The target is the type II secretion system protein GspG C-terminal domain-containing protein from Planctomycetia.

Target sequence: MLLLLAVSPGCNKYDYVLAQTNNLRAISLACQLYHSSYGTYPEELIEPELAPFLGGDFTLLVDEWGNSVNYQVTEKGFVLSSPGPDGESGTDDDIHMTHPEPDQ

Starting nanobody, numbered sequentially along the chain: QVQLQESGGGLVQAGGSLRLSCAASGSNFSKLLMGWYRQAPGKQREFVAISNSKSAYYAGSVKGRFTISRDNAKNTVYLQMNSLEPEDTAVYYCNVYRRGGQYWGQGTQVTVSA

Backbone model:
């Protein structure tokens, strides 16, 4: 599959986005483990009780571009988002992750 | 990139109060995740308090006695310490979380006499 081996021209941008997507997955798992332990999702990502699930401190909560990861508790779970390179929420470069995943 | 300057430590009697300050230089202060840690002699550095622009959280041993706050206009984070106990004696460090880890000030000594 030679066309599949032709690497896309946006490799550096995709590398940062992939890394931040994986960071959001790690935060999502931490919130789910918190829920398993405490019976609710954290109200804020900076709760000290969440830090053990984040790897022991809050460094993961700073995205690959130096901005804070956004977090919103919802009726059924939570939404995580990263503002991306422009630092502005609600723009085209935001990365979102919803738990539980809708329609899946 | 961020430089931290701590002040306000000193000697105080048990039951007393102190207010620590941490001035941060650099850009994006309002976006910074900042906190306070402390280290007593022979012990590991331990968490005291953390804040963002919206909320603050505390170690159980200081909850109700210590308050973290910030003044975005002055690029300064504070730790108000009330009802101090001898067990609060430590060097107190301000920190900021950045991509790649935590950045620390030089520390300010707090000594609480019985």
């Amino acid at each position: 599959m030679l066309l599949l081996l032709a690497v896309s021209p946006g490799c550096n941008k995709y590398d940062y986005v992939l890394a931040q997507t994986n960071n959001l997955r790690a935060i999502s798992l931490a919130c789910q483990l918190y829920h398993s332990s405490y019976g609710t999702y954290p109200e804020e990502l900076i709760e000290p009780e969440l830090a053990p699930f984040l790897g022991g401190d809050f460094t993961l909560l700073v995205d690959e571009w130096g901005n804070s990861v956004n977090y919103q508790v919802t009726e059924k779970g939570f939404v995580l988002s990263s503002p991306g390179p422009d630092g502005e929420s609600g723009t085209d470069d935001d990365i979102h992750m919803t738990h539980p995943e809708p329609d899946q | 990139q961020v430089q931290l300057q701590e002040s306000g430590g000193g000697l105080v009697q048990a039951g007393g109060s102190l207010r620590l300050s941490c001035a941060a230089s650099g850009s994006n202060f309002s976006k910074l995740l900042m906190g306070w840690y402390r280290q007593a002699p022979g012990k590991q550095r331990e968490f005291v308090a953390i804040s963002n622009s919206k909320s603050a959280y505390y170690a159980g041993s200081v909850k109700g006695r210590f308050t973290i706050s910030r003044d975005n206009a002055k690029n300064t984070v504070y730790l108000q310490m009330n009802s101090l106990e001898p067990e609060d004696t430590a060097v107190y460090y301000c920190n900021v979380y950045r991509r790649g880890g935590q950045y620390w000030g030089q520390g300010t000594q707090v000594t609480v006499s019985a």

Every structure and outcome here is a computed prediction, and none comes from an experiment.

## Round 1: Ser51 and Tyr57

What happens when the binder's CDR2 takes the swaps S51G and Y57F?

Prediction: A large loss against the starting design, which remains the parent, or best design so far. The binder's Ser51 only grazes target Ile46, while its Tyr57 lies across Glu44, Ile46, Glu47 and Pro48. The variant cannot be placed reliably. Glycine may loosen CDR2 and phenylalanine lacks a hydroxyl, but their effects cannot be separated.

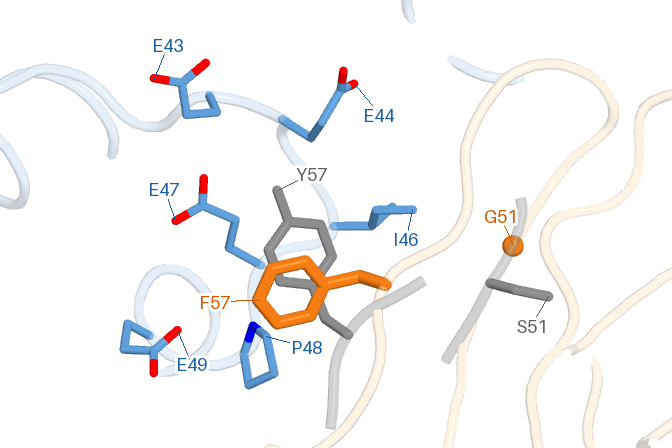
Y57F and S51G near target Glu44, Ile46 and Pro48, with old side chains gray, new ones orange and target residues blue. These views use one predicted model apiece and draw its polar contacts as dashes; the text goes by what most predictions agree on, which may be fewer bonds.

## Round 2: Ile50 and Gly101

How does the binder take two prolines, I50P in CDR2 and G101P in CDR3?

Prediction: It ranks far worse, with no dependable binding position. The parent's Ile50 rests against hydrophobic target residues Ile46 and Phe58, and its Gly101 just brushes Thr59. Proline restricts the backbone and removes its amide hydrogen, so either swap could distort the binding surface.

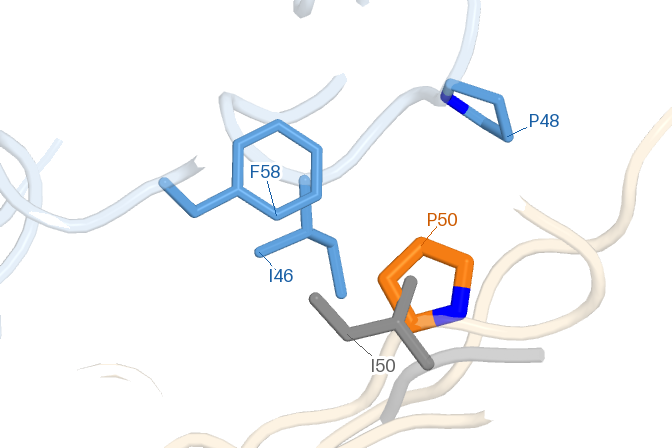
I50P beside target Ile46, Pro48 and Phe58.

## Round 3: Tyr57, Tyr97 and Gln102

What about Y57H in CDR2, with Y97L and Q102H in CDR3?

Prediction: The trio scores far below the parent and finds no convincing fit. Besides binder Tyr57, it replaces Tyr97, which covers target Asp57, Phe58 and Thr59, and Gln102, which hydrogen-bonds to Asp57. Both contact patches change at once, so no single swap can be blamed.

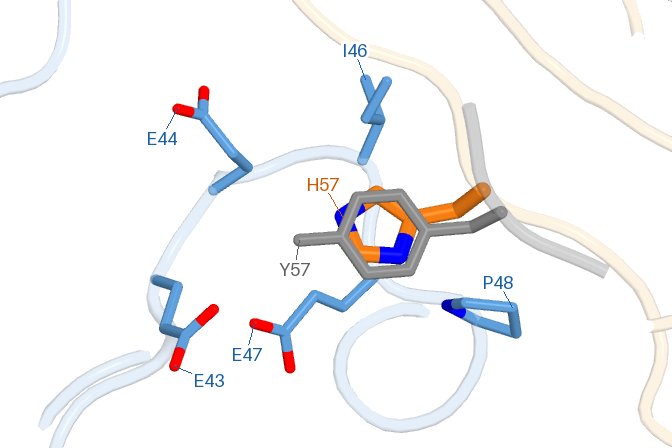
Y57H near target Glu44, Ile46, Glu47 and Pro48.

## Round 4: Ile50 and Tyr97

How do the conservative swaps I50V and Y97F fare?

Prediction: They rank worse. The binder's Val50 still meets target Ile46 and Phe58, though with one carbon fewer. Its Phe97 keeps Phe58 and Thr59 but loses Asp57. Slightly thinner packing or the missing hydroxyl could account for the loss.

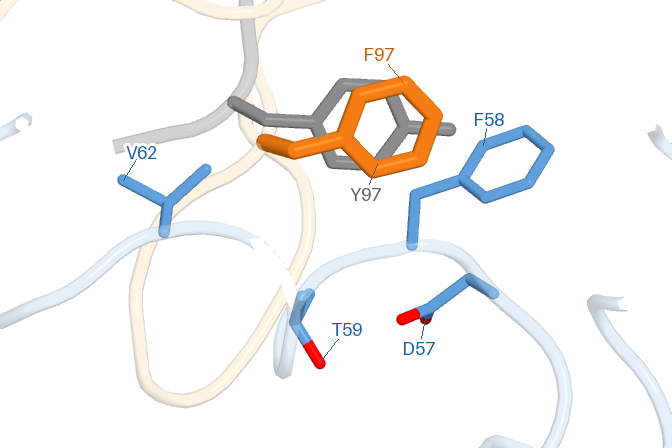
Y97F beside target Asp57, Phe58 and Thr59.

## Round 5: Lys31, Ile50 and Arg98

Suppose I50V comes with K31G in CDR1 and R98N in CDR3. What follows?

Prediction: A large loss, and the docking becomes uncertain. The parent's Lys31 only skims target Asn67, Ser68 and Gly87, and its Arg98 skims Thr59 and Val62, so contacts explain little. Removing two positive charges may matter against this acidic surface, as may the smaller residue at binder position 50.

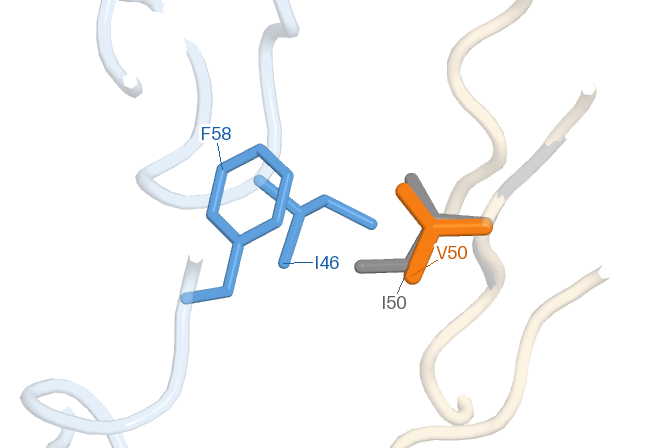
I50V near target Ile46 and Phe58, with the variant laid onto the parent's pose.

## Round 6: Asn52 and Tyr97

What do N52S in CDR2 and Y97R in CDR3 do?

Prediction: The pair is predicted to be severely damaging, leaving no trustworthy arrangement. The binder's Asn52 leans on target Ile46, and serine has less reach. Arginine could in principle pair with target Asp57, but it may be a poor substitute for an aromatic ring beside Phe58.

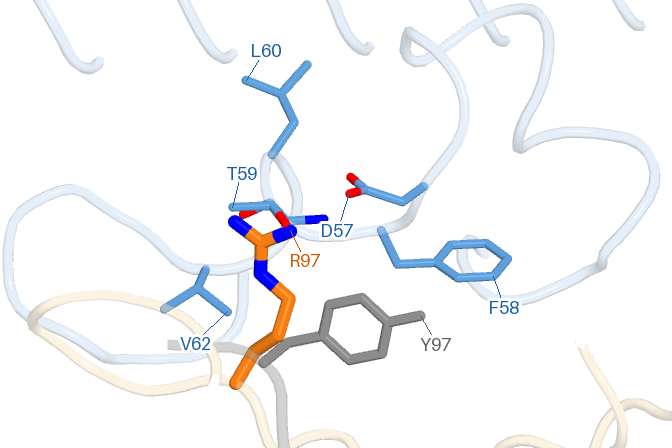
Y97R near target Asp57, Phe58 and Thr59, with the variant overlaid on the parent's pose.

## Round 7: Lys31 and Tyr57

What comes of K31T in CDR1 and Y57N in CDR2?

Prediction: A gain, and this variant becomes the parent. The binder's Thr31 sits against target Asn67 and hydrogen-bonds to it, while its backbone bonds to Ser68. Binder Asn57 keeps Ile46 and Pro48 but gives up the tyrosine's packing against Glu44 and Glu47.

Elsewhere, binder Leu33 reaches target Phe58, and binder Arg99 gains hydrogen bonds to Asn23 and the Thr59 backbone. The new polar contacts may outweigh the lost ring, though the swaps share the credit.

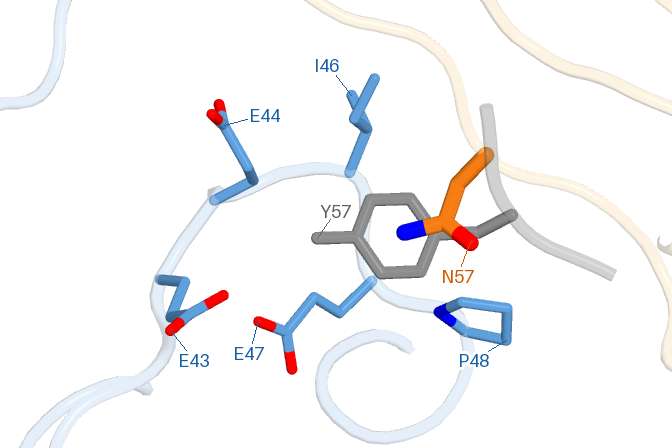
Y57N beside target Glu44, Ile46, Glu47 and Pro48.

## Round 8: Lys54 and Arg98

How does the new parent respond to K54T in CDR2 and R98H in CDR3?

Prediction: The variant scores above it, and both swaps carry forward. The binder's Lys54 hydrogen-bonds to the backbone of target Tyr71, whereas Thr54 makes no lasting contact. Binder His98, like the arginine, hardly meets Thr59 and Val62.

Binder Arg99 gains a bond to the target's Glu64 backbone, but the contacts it and Leu33 picked up in round 7 disappear. These changes do not explain the gain.

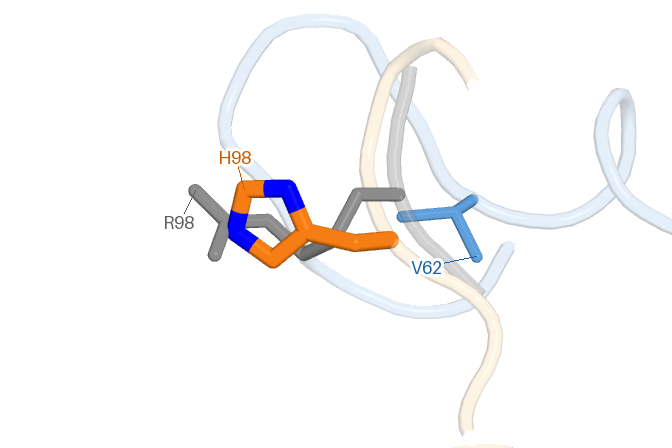
R98H near target Val62.

## Round 9: Thr31 and Tyr97

What if the binder takes T31Y and Y97I?

Prediction: It ranks worse than the parent. Binder Tyr31 loses the backbone hydrogen bond to target Ser68, and Ile97 keeps Phe58 and Thr59 while trading Asp57 for Val62. Binder Arg99 and Gln102 gain packing against target Trp65 and Thr59 respectively, but Arg99 loses its salt bridge to Glu64. The extra packing apparently fails to repay the lost polar contacts.

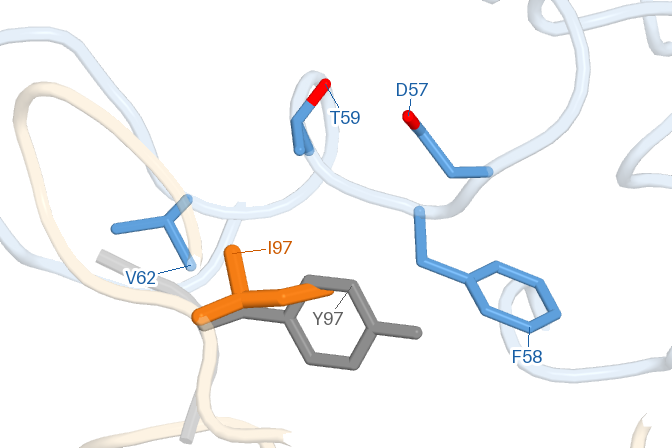
Y97I among target Asp57, Phe58, Thr59 and Val62.

## Round 10: Ala56 and Asn57

How do the neighbouring CDR2 swaps A56H and N57Q compare with the parent?

Prediction: They score below it. Binder position 56 stays marginal to target Glu44 and Ile46. Binder Gln57 keeps the hydrogen bond that Asn57 now makes to Glu44 and extends its packing to Glu44 and Glu47, while binder Leu33 gains Ile46. The contacts leave this loss unexplained, and a broader interface need not rank better.

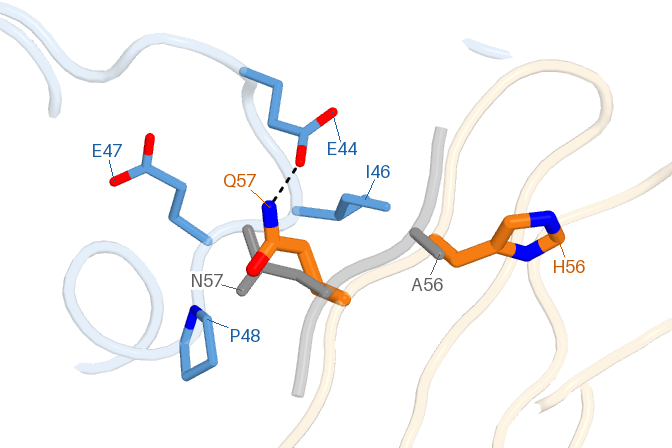
N57Q and A56H near target Glu44, Ile46, Glu47 and Pro48.

## Round 11: Ser55 and Ala56

What is the effect of S55R and A56F, also in CDR2?

Prediction: A loss. The binder's Arg55 replaces serine's hydrogen bond to target Glu44 with a salt bridge and also lies against Ile46. Its Phe56 remains peripheral. An exposed salt bridge may be worth little, or bulk at position 56 may be costly, which would also fit round 10.

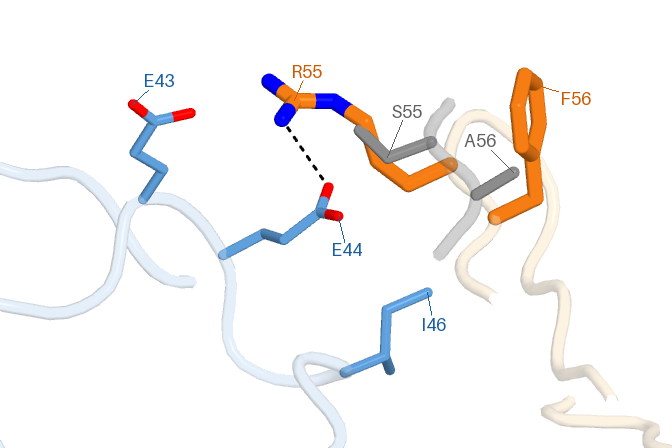
S55R and A56F near target Glu43, Glu44 and Ile46.

## Round 12: Thr31, His98 and Gln102

What happens when T31K and H98R restore two starting residues, together with Q102H?

Prediction: The combination is predicted to be advantageous and becomes the parent. Binder Lys31 keeps the backbone bond to target Ser68, adds a hydrogen bond to the Gly87 backbone and forms a salt bridge with Glu88. Binder His102 preserves the bond to Asp57 and also rests on Thr59, while Arg98 remains marginal.

Binder Tyr97 loses target Asp57, and Arg99 loses its bond to the Glu64 backbone. The lysine's charge pairing and the histidine's packing plausibly compensate, though neither is tested alone.

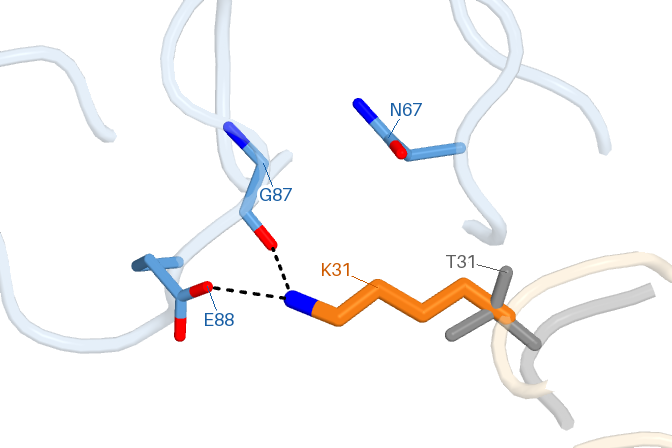
T31K beside target Asn67, Gly87 and Glu88.

## Round 13: Tyr97 and His102

How does CDR3 take Y97K and H102N?

Prediction: The variant ranks far worse and has no reliable position on the target. The parent's Tyr97 covers target Phe58 and Thr59, and its His102 engages Asp57 and Thr59. Losing both rings probably strips this patch of its flat packing surfaces.

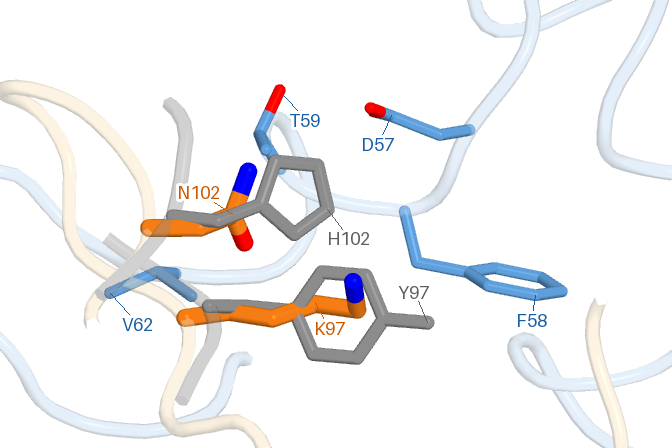
Y97K and H102N near target Asp57, Phe58 and Thr59.

## Round 14: Ile50 and Arg98

What results from I50M in CDR2 and R98S in CDR3?

Prediction: A large loss. Binder Met50 still touches target Ile46 and Phe58, and Ser98 stays marginal, but the surroundings shift. The binder's framework Phe47 loses target Phe58, its His102 loses the bond to Asp57, and its Asn57 bonds to the Ile46 backbone instead of Glu44. Binder Lys31 gains packing against Asn67. Either swap may unsettle the fit of its neighbours.

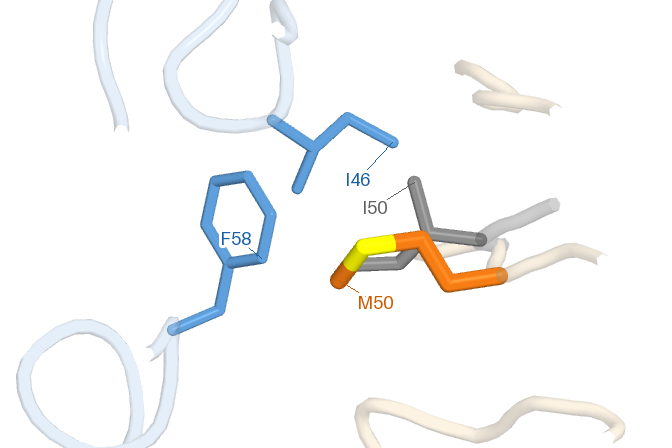
I50M beside target Ile46 and Phe58.

## Round 15: Arg99 and Gly101

What do the CDR3 swaps R99E and G101P bring?

Prediction: They score far below the parent, with no credible docking. Binder Arg99 lies along target Val62, Asp63 and Glu64, forming a salt bridge with Glu64. Glutamate would probably be repelled there, but G101P, also part of the loss in round 2, could contribute.

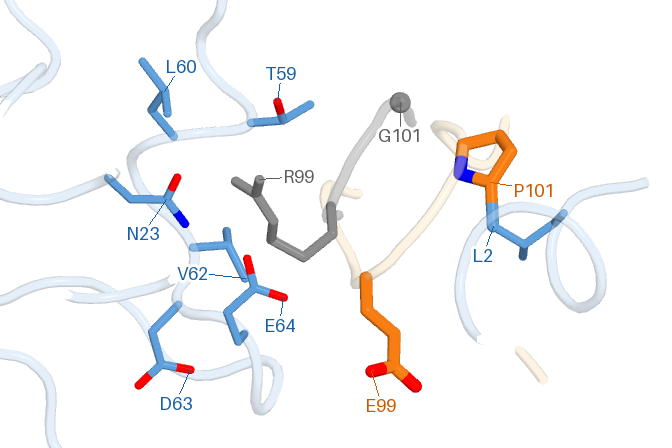
R99E and G101P near target Thr59, Val62, Asp63 and Glu64.

## Round 16: Leu33, Asn57 and Arg98

What about one swap in each CDR, L33Q, N57I and R98M?

Prediction: The set is predicted to be heavily damaging, and the binder's placement is uncertain. Glutamine puts a polar group where binder Leu33 meets target Val62. Isoleucine cannot make the side-chain hydrogen bond from binder Asn57 to target Glu44, and methionine removes a positive charge. Any of these could matter.

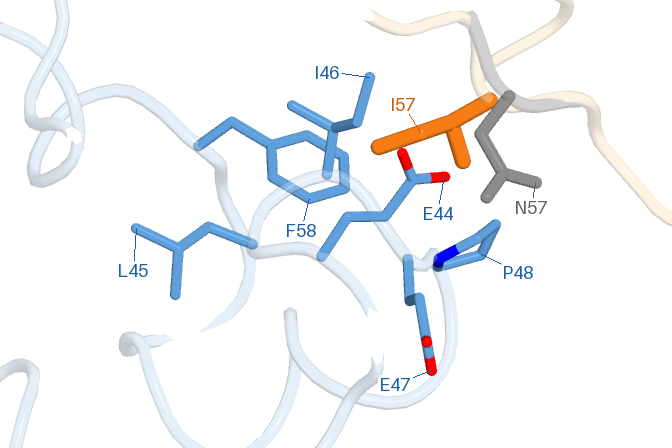
N57I near target Glu44, Ile46 and Pro48, with the variant superimposed on the parent's pose.

## Round 17: Leu33 and Ser55

How does the binder fare with L33F in CDR1 and S55P in CDR2?

Prediction: It ranks far worse, without a well-defined complex. Phenylalanine may crowd the spot where binder Leu33 meets target Val62. Proline removes the hydroxyl that lets binder Ser55 bond to target Glu44, and may also bend the loop.

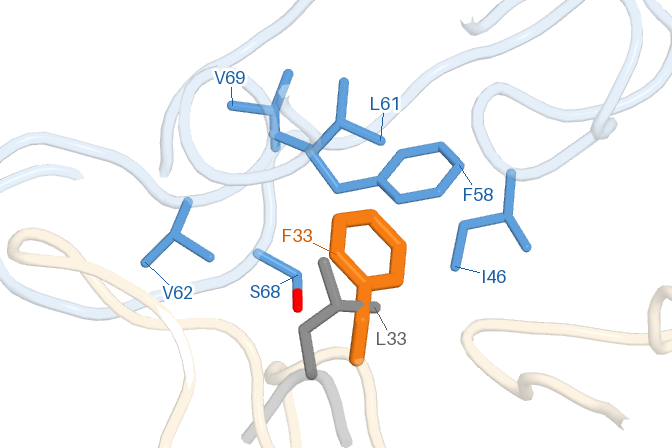
L33F among target Ile46, Phe58, Leu61 and Val62.

## What this target wants

The best design is the round 12 parent, which ranks far better than the start and has a confidently predicted interface. Its net swaps are K54T, Y57N and Q102H.

Final sequence: QVQLQESGGGLVQAGGSLRLSCAASGSNFSKLLMGWYRQAPGKQREFVAISNSTSANYAGSVKGRFTISRDNAKNTVYLQMNSLEPEDTAVYYCNVYRRGGHYWGQGTQVTVSA

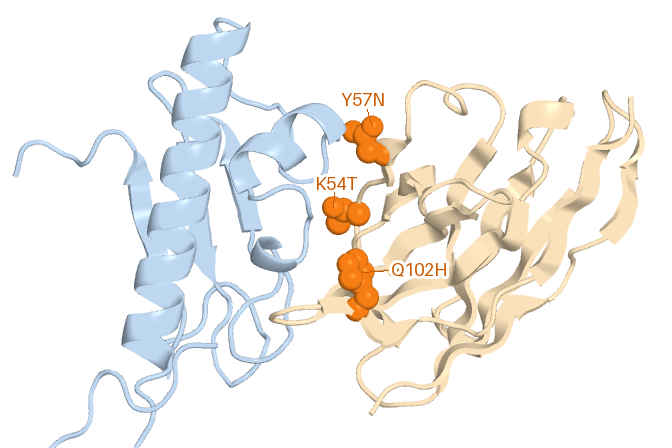
The whole final complex, with the target pale blue, the binder pale orange and side chains that differ from the start as orange spheres.

The predictions favor a hydrophobic centre. Binder Ile50 meets target Ile46 and Phe58, Phe47 meets Pro48 and Phe58, Leu33 meets Val62, and Tyr97 covers Phe58 and Thr59. Every variant that replaces Leu33, Ile50 or Tyr97 ranks worse, although always alongside other swaps.

Around that centre, they favor partners for the target's acids: small polar binder residues Ser55 and Asn57 for Glu44, His102 for Asp57, and positively charged Arg99 for Glu64 and Lys31 for Glu88. Threonine at binder position 31 also features in improved designs.

With the caution that no swap is tested alone, the predictions argue against prolines at binder positions 50, 55 and 101, bulk at 56, an acid at 99, and resizing or charging the hydrophobic centre.